Designing a nanobody against a bacterial histidine triad nucleotide-binding protein

The starting design is a 125-residue nanobody that sits against its target, a bacterial histidine triad nucleotide-binding protein, using all three binding loops (CDRs) and a little of its framework. Every structure here, like every gain or loss in binding, is a computational estimate rather than a measurement.

Target: MCDCIFCKIVKGDIPSPRLYEDENFIVIRDINPLCKVHDLIITKKHIKSVNEIEKEDEKVFASLFTVAKKIAALENMSESGYRVVVNSGKDSGQAVPHFHAHVLGGEDLKGKLQGM

Starting nanobody: QVQLVESGGGVVQPGRSLRLSCAASGSLSSINFIGWYRQAPGKQRELVASIGVKIDLTNYADSVKGRFTISRDNSKNTMYLQMNSLKPEDTAVYYCYAVRYGGGSYTSDSVKIYWGQGTQVTVSS

Co-folded model of the target and the binder:
Amino acid sequence: MCDCIFCKIVKGDIPSPRLYEDENFIVIRDINPLCKVHDLIITKKHIKSVNEIEKEDEKVFASLFTVAKKIAALENMSESGYRVVVNSGKDSGQAVPHFHAHVLGGEDLKGKLQGM
Amino acid sequence: QVQLVESGGGVVQPGRSLRLSCAASGSLSSINFIGWYRQAPGKQRELVASIGVKIDLTNYADSVKGRFTISRDNSKNTMYLQMNSLKPEDTAVYYCYAVRYGGGSYTSDSVKIYWGQGTQVTVSS
Repeated sequence: MCDCIFCKIVKGDIPSPRLYEDENFIVIRDINPLCKVHDLIITKKHIKSVNEIEKEDEKVFASLFTVAKKIAALENMSESGYRVVVNSGKDSGQAVPHFHAHVLGGEDLKGKLQGM
Repeated sequence: QVQLVESGGGVVQPGRSLRLSCAASGSLSSINFIGWYRQAPGKQRELVASIGVKIDLTNYADSVKGRFTISRDNSKNTMYLQMNSLKPEDTAVYYCYAVRYGGGSYTSDSVKIYWGQGTQVTVSS
């Protein structure tokens, strides 16, 4: 079975508080945030990156931005705005080989988060 | 080096309340999350509640939402689980836990979980 840290968190083997959960995703807070609100939308299925998405996975991702919208509302960023970032591969800085999207906001991000 | 000691378990009738305590010895400065798991006879251990040490976030299992409340007293280095409206299904050994992610991030190879010894909660008429 998958040994990556996010797989362990999804299974509940390693505790992390969940902001949100549905059949396809969990959402947790980054424990080393880059800005005031830094949340991670994590697939329950182990999909390594954008490049590993297959046709049968399309239904998983159909609600990705709907989840991001819900998280932004929960974090009171619907009006102020937020960034949704997905890193794929080494040059993007993807450090965990398990698909996750960052939701960032809670402050003015213009000109910030370089190297993210 | 974190050691966790639970207390407050016991036998109670359905509908009553209990308050569990988890006293920590050692520093919590590197701990990311603390909380409670439980394990009923013949079942897998399940997360009950968790609270961030540095991040202001609480989480509860669906089965306990609205009935259980997790809280911390930093001055006593102690965490609490207030359990109201107890049901027979809440019967289990309750474990306090603390988790530290290496390097203070999810990207580390190492994770350390500290467990208490457990305290029995029995809800029966």

CDR3 covers a largely hydrophobic surface, while CDR1 and CDR2 lie around target Pro17 and Ile31. Numbering runs sequentially along each chain, not by an antibody scheme. Each variant mutates the parent sequence, the best nanobody so far.

Binder Asn32 grazes target Ile31, and binder Tyr97 rests on target Pro15. Would the N32L/Y97G variant bind more weakly than the parent sequence, or more strongly?

Result: More weakly, by prediction. Leu32 packs against target Ile31, but Gly97 makes no steady contact. Losing the tyrosine ring probably costs more than the leucine adds.

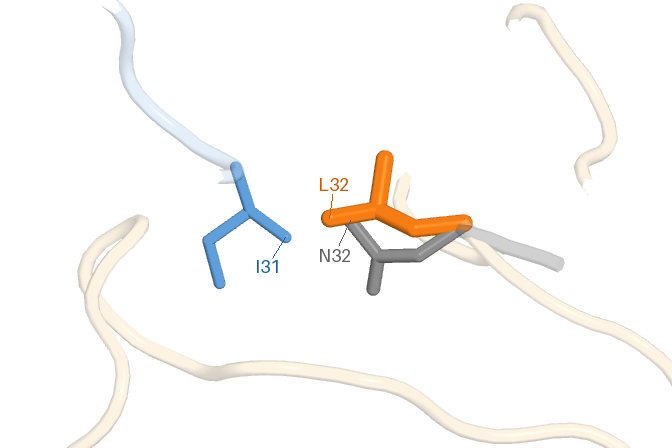
N32L beside target Ile31, with the old side chain gray, the new one orange and the target blue. These views use one predicted model apiece and draw its polar contacts as dashes; the text goes by what most predictions agree on, which may be fewer bonds.

In CDR3, Tyr106 nestles among target Phe6, Ile9, Ile28, Asp30, Ile31 and Leu40, hydrogen-bonding to Ser16 and the Arg29 backbone. How does Y106N alter recognition?

Result: Predicted recognition worsens. Asn106 keeps only the backbone bond and the contact with target Ile31. A small polar amide seems a poor filling for this greasy pocket.

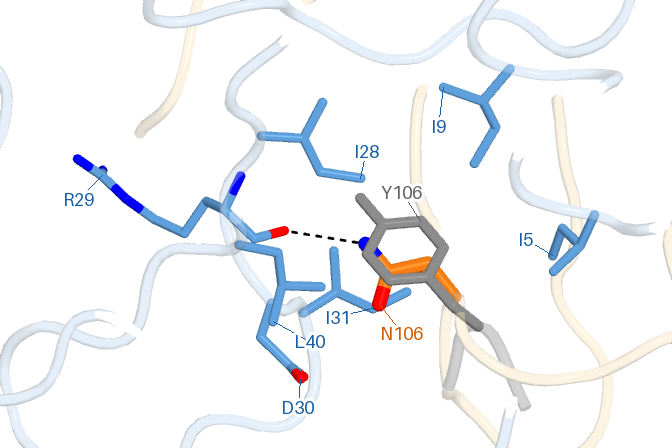
Y106N with target Ile9, Ile28, Arg29, Ile31 and Leu40.

Binder Tyr106 fills that pocket, while binder Ile113 leans on target Ile14. Is there any binding penalty from Y106K with I113E?

Result: Yes, a large predicted penalty. The nanobody can no longer be placed with confidence. Both mutations bring charge to hydrophobic surfaces, so either could be responsible.

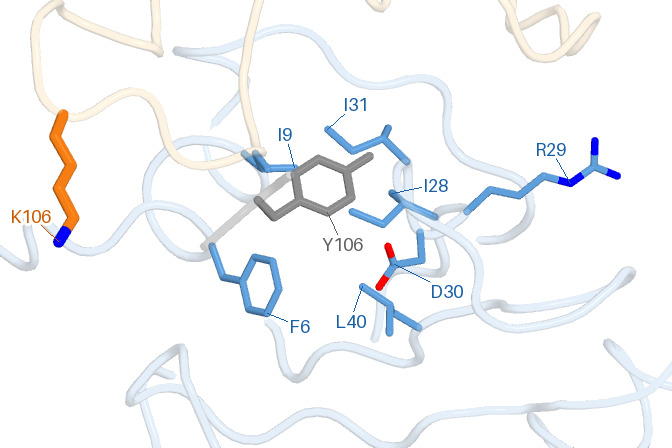
Y106K laid onto the parent's pose, with target Phe6, Ile9, Ile28, Ile31 and Leu40.

In CDR2, Leu57 touches target Pro17, Leu19 and Arg29; in CDR3, Thr107 touches target Ala95. Do L57I and T107S leave binding intact?

Result: Yes, and they improve predicted binding, so both carry forward. Each keeps its partners, while binder Ser50 and Trp115 pick up target Pro17 and Pro15, respectively. Other contacts disappear, including binder Tyr101's hydrogen bond, leaving no clear explanation for the gain.

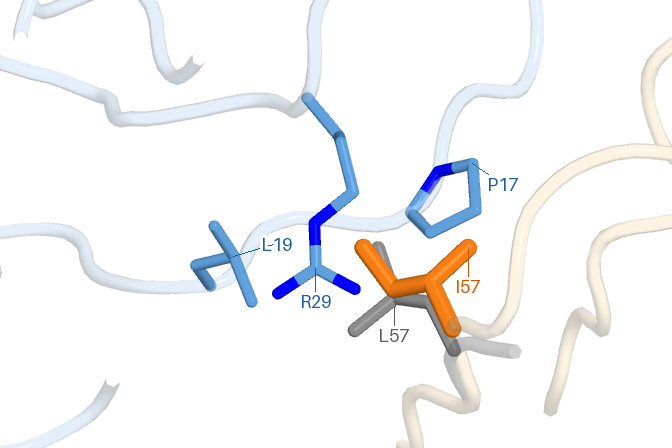
L57I with target Pro17, Leu19 and Arg29.

Gly52 in CDR2 has no lasting contact with the target. How does the G52L variant compare with the parent sequence in affinity?

Result: It is predicted to outperform the parent sequence, and replaces it. Leu52 lies against target Arg29 and Ile31, plausibly filling space that glycine leaves empty. Framework Leu47 gains target Ser16 and Pro17, and binder Lys54 hydrogen-bonds to target Asn32, although binder Asp56 loses its backbone bond to target Arg29.

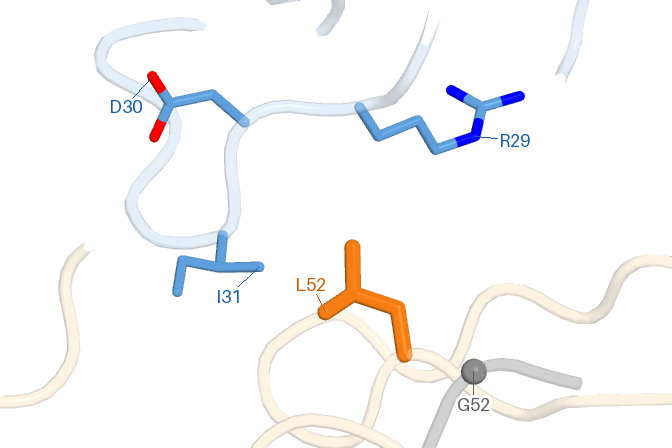
G52L with target Arg29, Asp30 and Ile31.

In CDR1, Asn32 now contacts target Ile31, and Phe33 spans target Pro17 and Ile31. Would N32Y with F33W weaken binding or strengthen it?

Result: Weaken it, according to the prediction. Tyr32 still meets target Ile31, but Trp33 keeps only target Pro17. Two enlarged neighbours may fit awkwardly here.

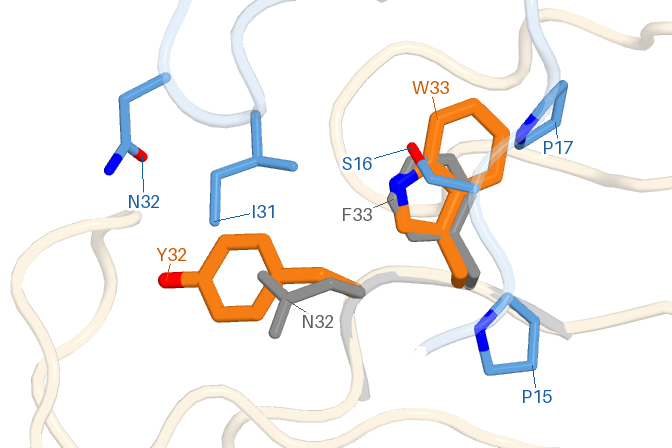
F33W and N32Y with target Pro15, Ser16, Pro17, Ile31 and Asn32.

Binder Tyr106 still occupies its pocket, now touching target Ile5 too. What does Y106D do to recognition?

Result: Predicted recognition worsens sharply, and no reliable bound arrangement emerges. Burying a short, charged carboxylate among hydrocarbon side chains is probably very costly.

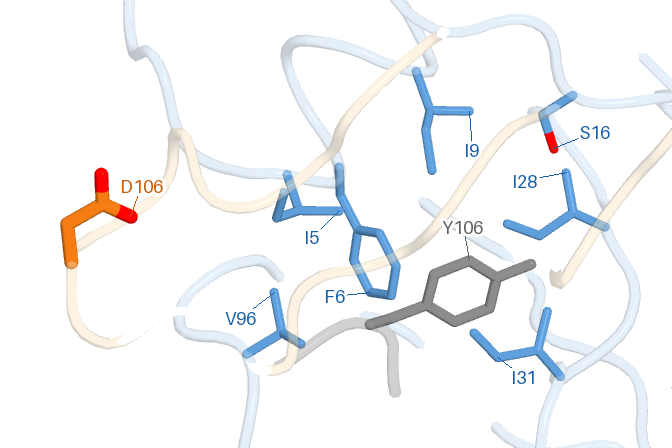
Y106D laid onto the parent's pose, with target Ile5, Phe6, Ile9, Ile28 and Ile31.

Binder Phe33 lies on target Pro17 and Ile31, and binder Ser108 just brushes target Ile5. Any binding penalty from F33Y and S108A?

Result: None; the prediction shows a bonus, and both join the parent sequence. Tyr33 keeps a six-membered ring on the same partners, and Ala108 remains at the margin. These unchanged contacts do not explain the improvement.

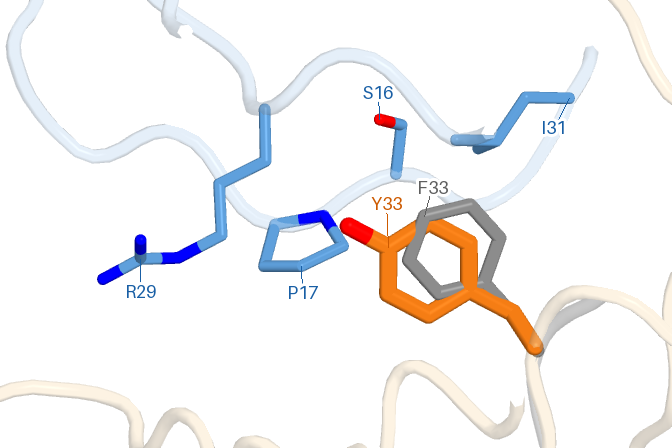
F33Y with target Ser16, Pro17, Arg29 and Ile31.

Binder Leu52 presses on target Arg29 and Ile31, while binder Ala108 hardly reaches target Ile5. Does binding stay intact with L52T and A108M?

Result: No, predicted binding is impaired. Met108 gains target Cys4, Ile5 and Lys8, but Thr52 merely skims target Pro17, and binder Asn32 and Leu47 lose their packing. The new contacts apparently cannot repay those losses.

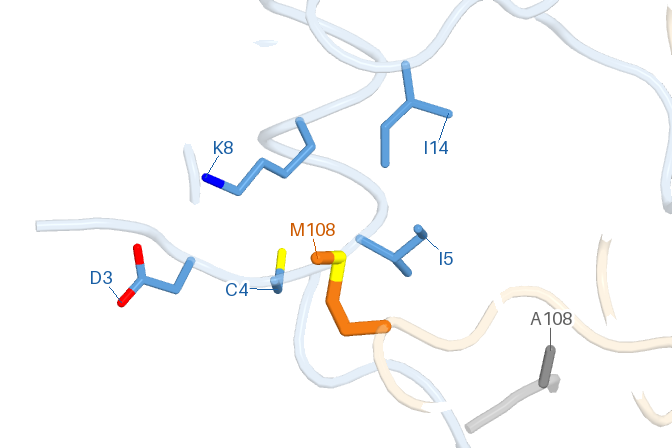
A108M, with the old binder laid onto the new pose, near target Cys4, Ile5 and Lys8.

Binder Ser50 lightly touches target Pro17, near binder Leu52 on target Arg29 and Ile31. How does the S50T/L52M variant compare in affinity?

Result: Its predicted affinity falls short of the parent sequence's. Thr50 settles against target Pro17 and Met52 keeps leucine's partners, so the contacts offer no obvious reason.

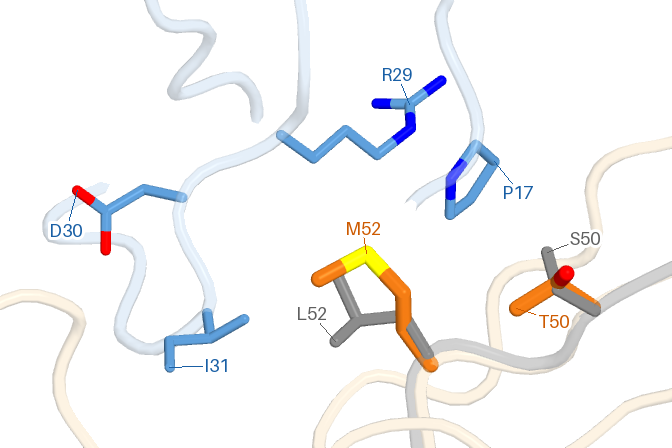
L52M and S50T with target Pro17, Arg29, Asp30 and Ile31.

In CDR3, Gly104 grazes target Ile31 and Asn32, and Ile113 covers target Ile14 and Pro15. Would the G104P/I113V variant bind more weakly or more strongly?

Result: Far more weakly, as modelled. Val113 keeps both partners and Pro104 stays peripheral, while binder Ser107 loses target Ala95. Proline may restrict a loop that needs glycine's flexibility, though its effect is not isolated.

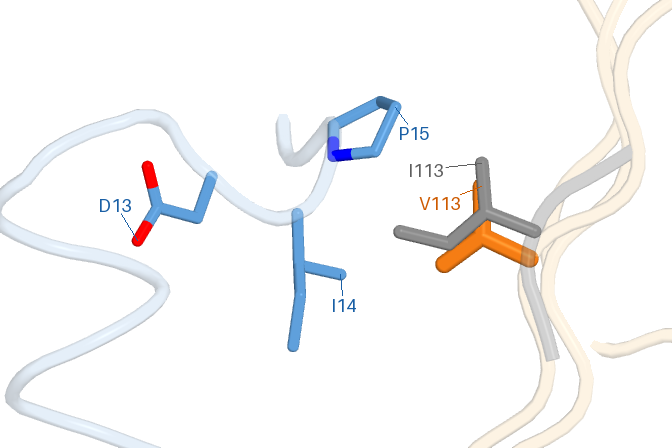
I113V with target Asp13, Ile14 and Pro15.

Binder Tyr106 supplies both a ring for the pocket and a hydrogen bond to the target's Arg29 backbone. How does Y106M change recognition?

Result: Predicted recognition becomes much worse. Met106 lies outside the pocket, against target Ala95 and Pro97, suggesting that hydrophobicity alone cannot replace tyrosine's shape and hydrogen bonding.

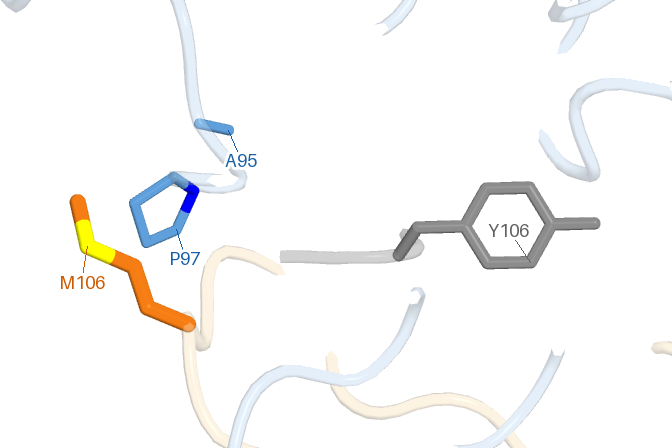
Y106M, with the old binder laid onto the new pose, near target Ala95 and Pro97.

Binder Ser50 makes only glancing contact with target Pro17. Does S50G carry a binding penalty?

Result: Yes, a penalty is predicted. Gly50 has no stable contact, and binder Tyr101 loses target Ile5. Serine may help hold CDR2 in shape, a role that flexible glycine would fill poorly.

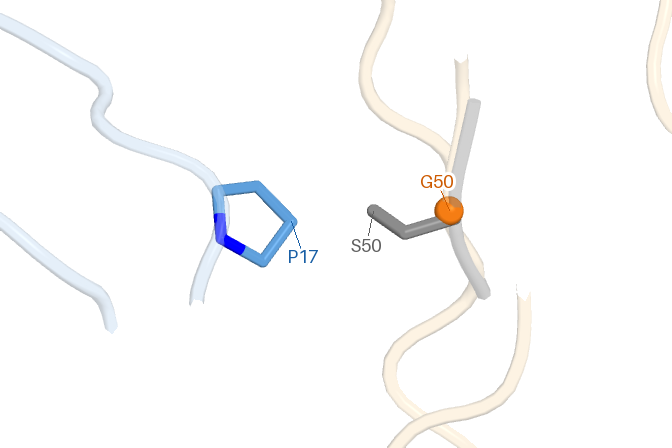
S50G beside target Pro17.

Binder Asn32 rests on target Ile31, and binder Gly104 skims target Ile31 and Asn32. Do N32E and G104F leave binding intact?

Result: No, they severely impair predicted binding. Glu32 retains target Ile31 and Phe104 scarcely engages, while binder Tyr106 loses target Ile9 and Ile28. Bulk at 104 may unseat the tyrosine, though the new charge could also contribute.

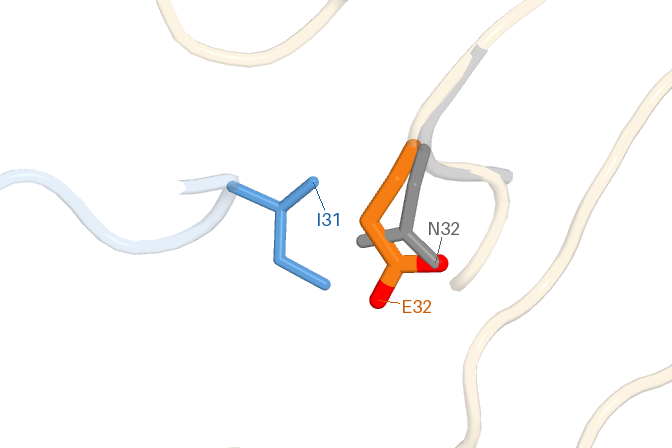
N32E beside target Ile31.

Binder Tyr97 sits on target Pro15, and binder Tyr106 occupies the hydrophobic pocket. How does the Y97K/Y106F variant compare with the parent sequence in affinity?

Result: It is predicted to fall far short, with no dependable placement on the target. The missing hydroxyl at 106, the charge replacing a ring at 97, or both could be responsible.

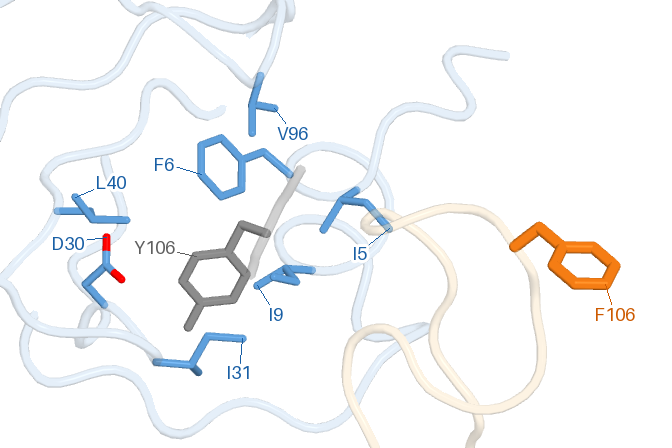
Y106F laid onto the parent's pose, with target Ile5, Phe6, Ile9, Ile31 and Leu40.

The best design overall carries F33Y, G52L, L57I, T107S and S108A. Its interface is confidently modelled, and its predicted binding is far better than the starting design's.

Final nanobody: QVQLVESGGGVVQPGRSLRLSCAASGSLSSINYIGWYRQAPGKQRELVASILVKIDITNYADSVKGRFTISRDNSKNTMYLQMNSLKPEDTAVYYCYAVRYGGGSYSADSVKIYWGQGTQVTVSS

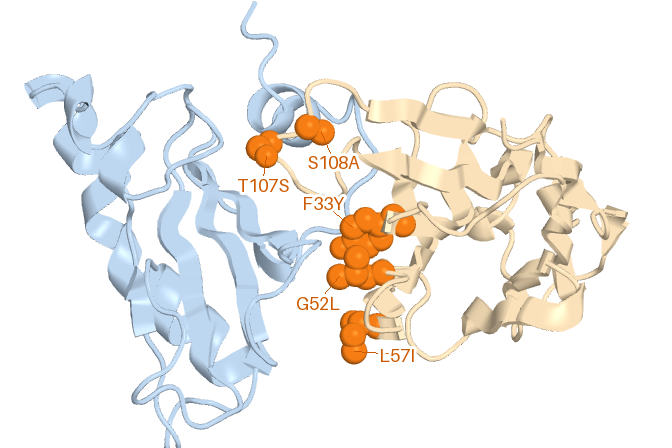
The final complex, with the target pale blue, the binder pale orange and side chains that differ from the start as orange spheres.

Above all, the predictions favor tyrosine at binder position 106, filling the pocket lined by target Ile5, Phe6, Ile9, Ile28, Ile31 and Leu40 and hydrogen-bonding to the Arg29 backbone. They also favor leucine at 52, against target Arg29 and Ile31. Binder Tyr97, Val99, Ile113 and Trp115 give aromatic and aliphatic cover to the patch at target Ile14 and Pro15. Tyrosine at 33, isoleucine at 57 and small residues at 107 and 108 fare well, though the evidence comes from paired mutations.

The predictions argue against asparagine, aspartate or methionine at 106 and glycine at 50. Less directly, they warn against replacing binder Gly104, crowding CDR1 with larger rings, and putting charge on the target's hydrophobic surfaces.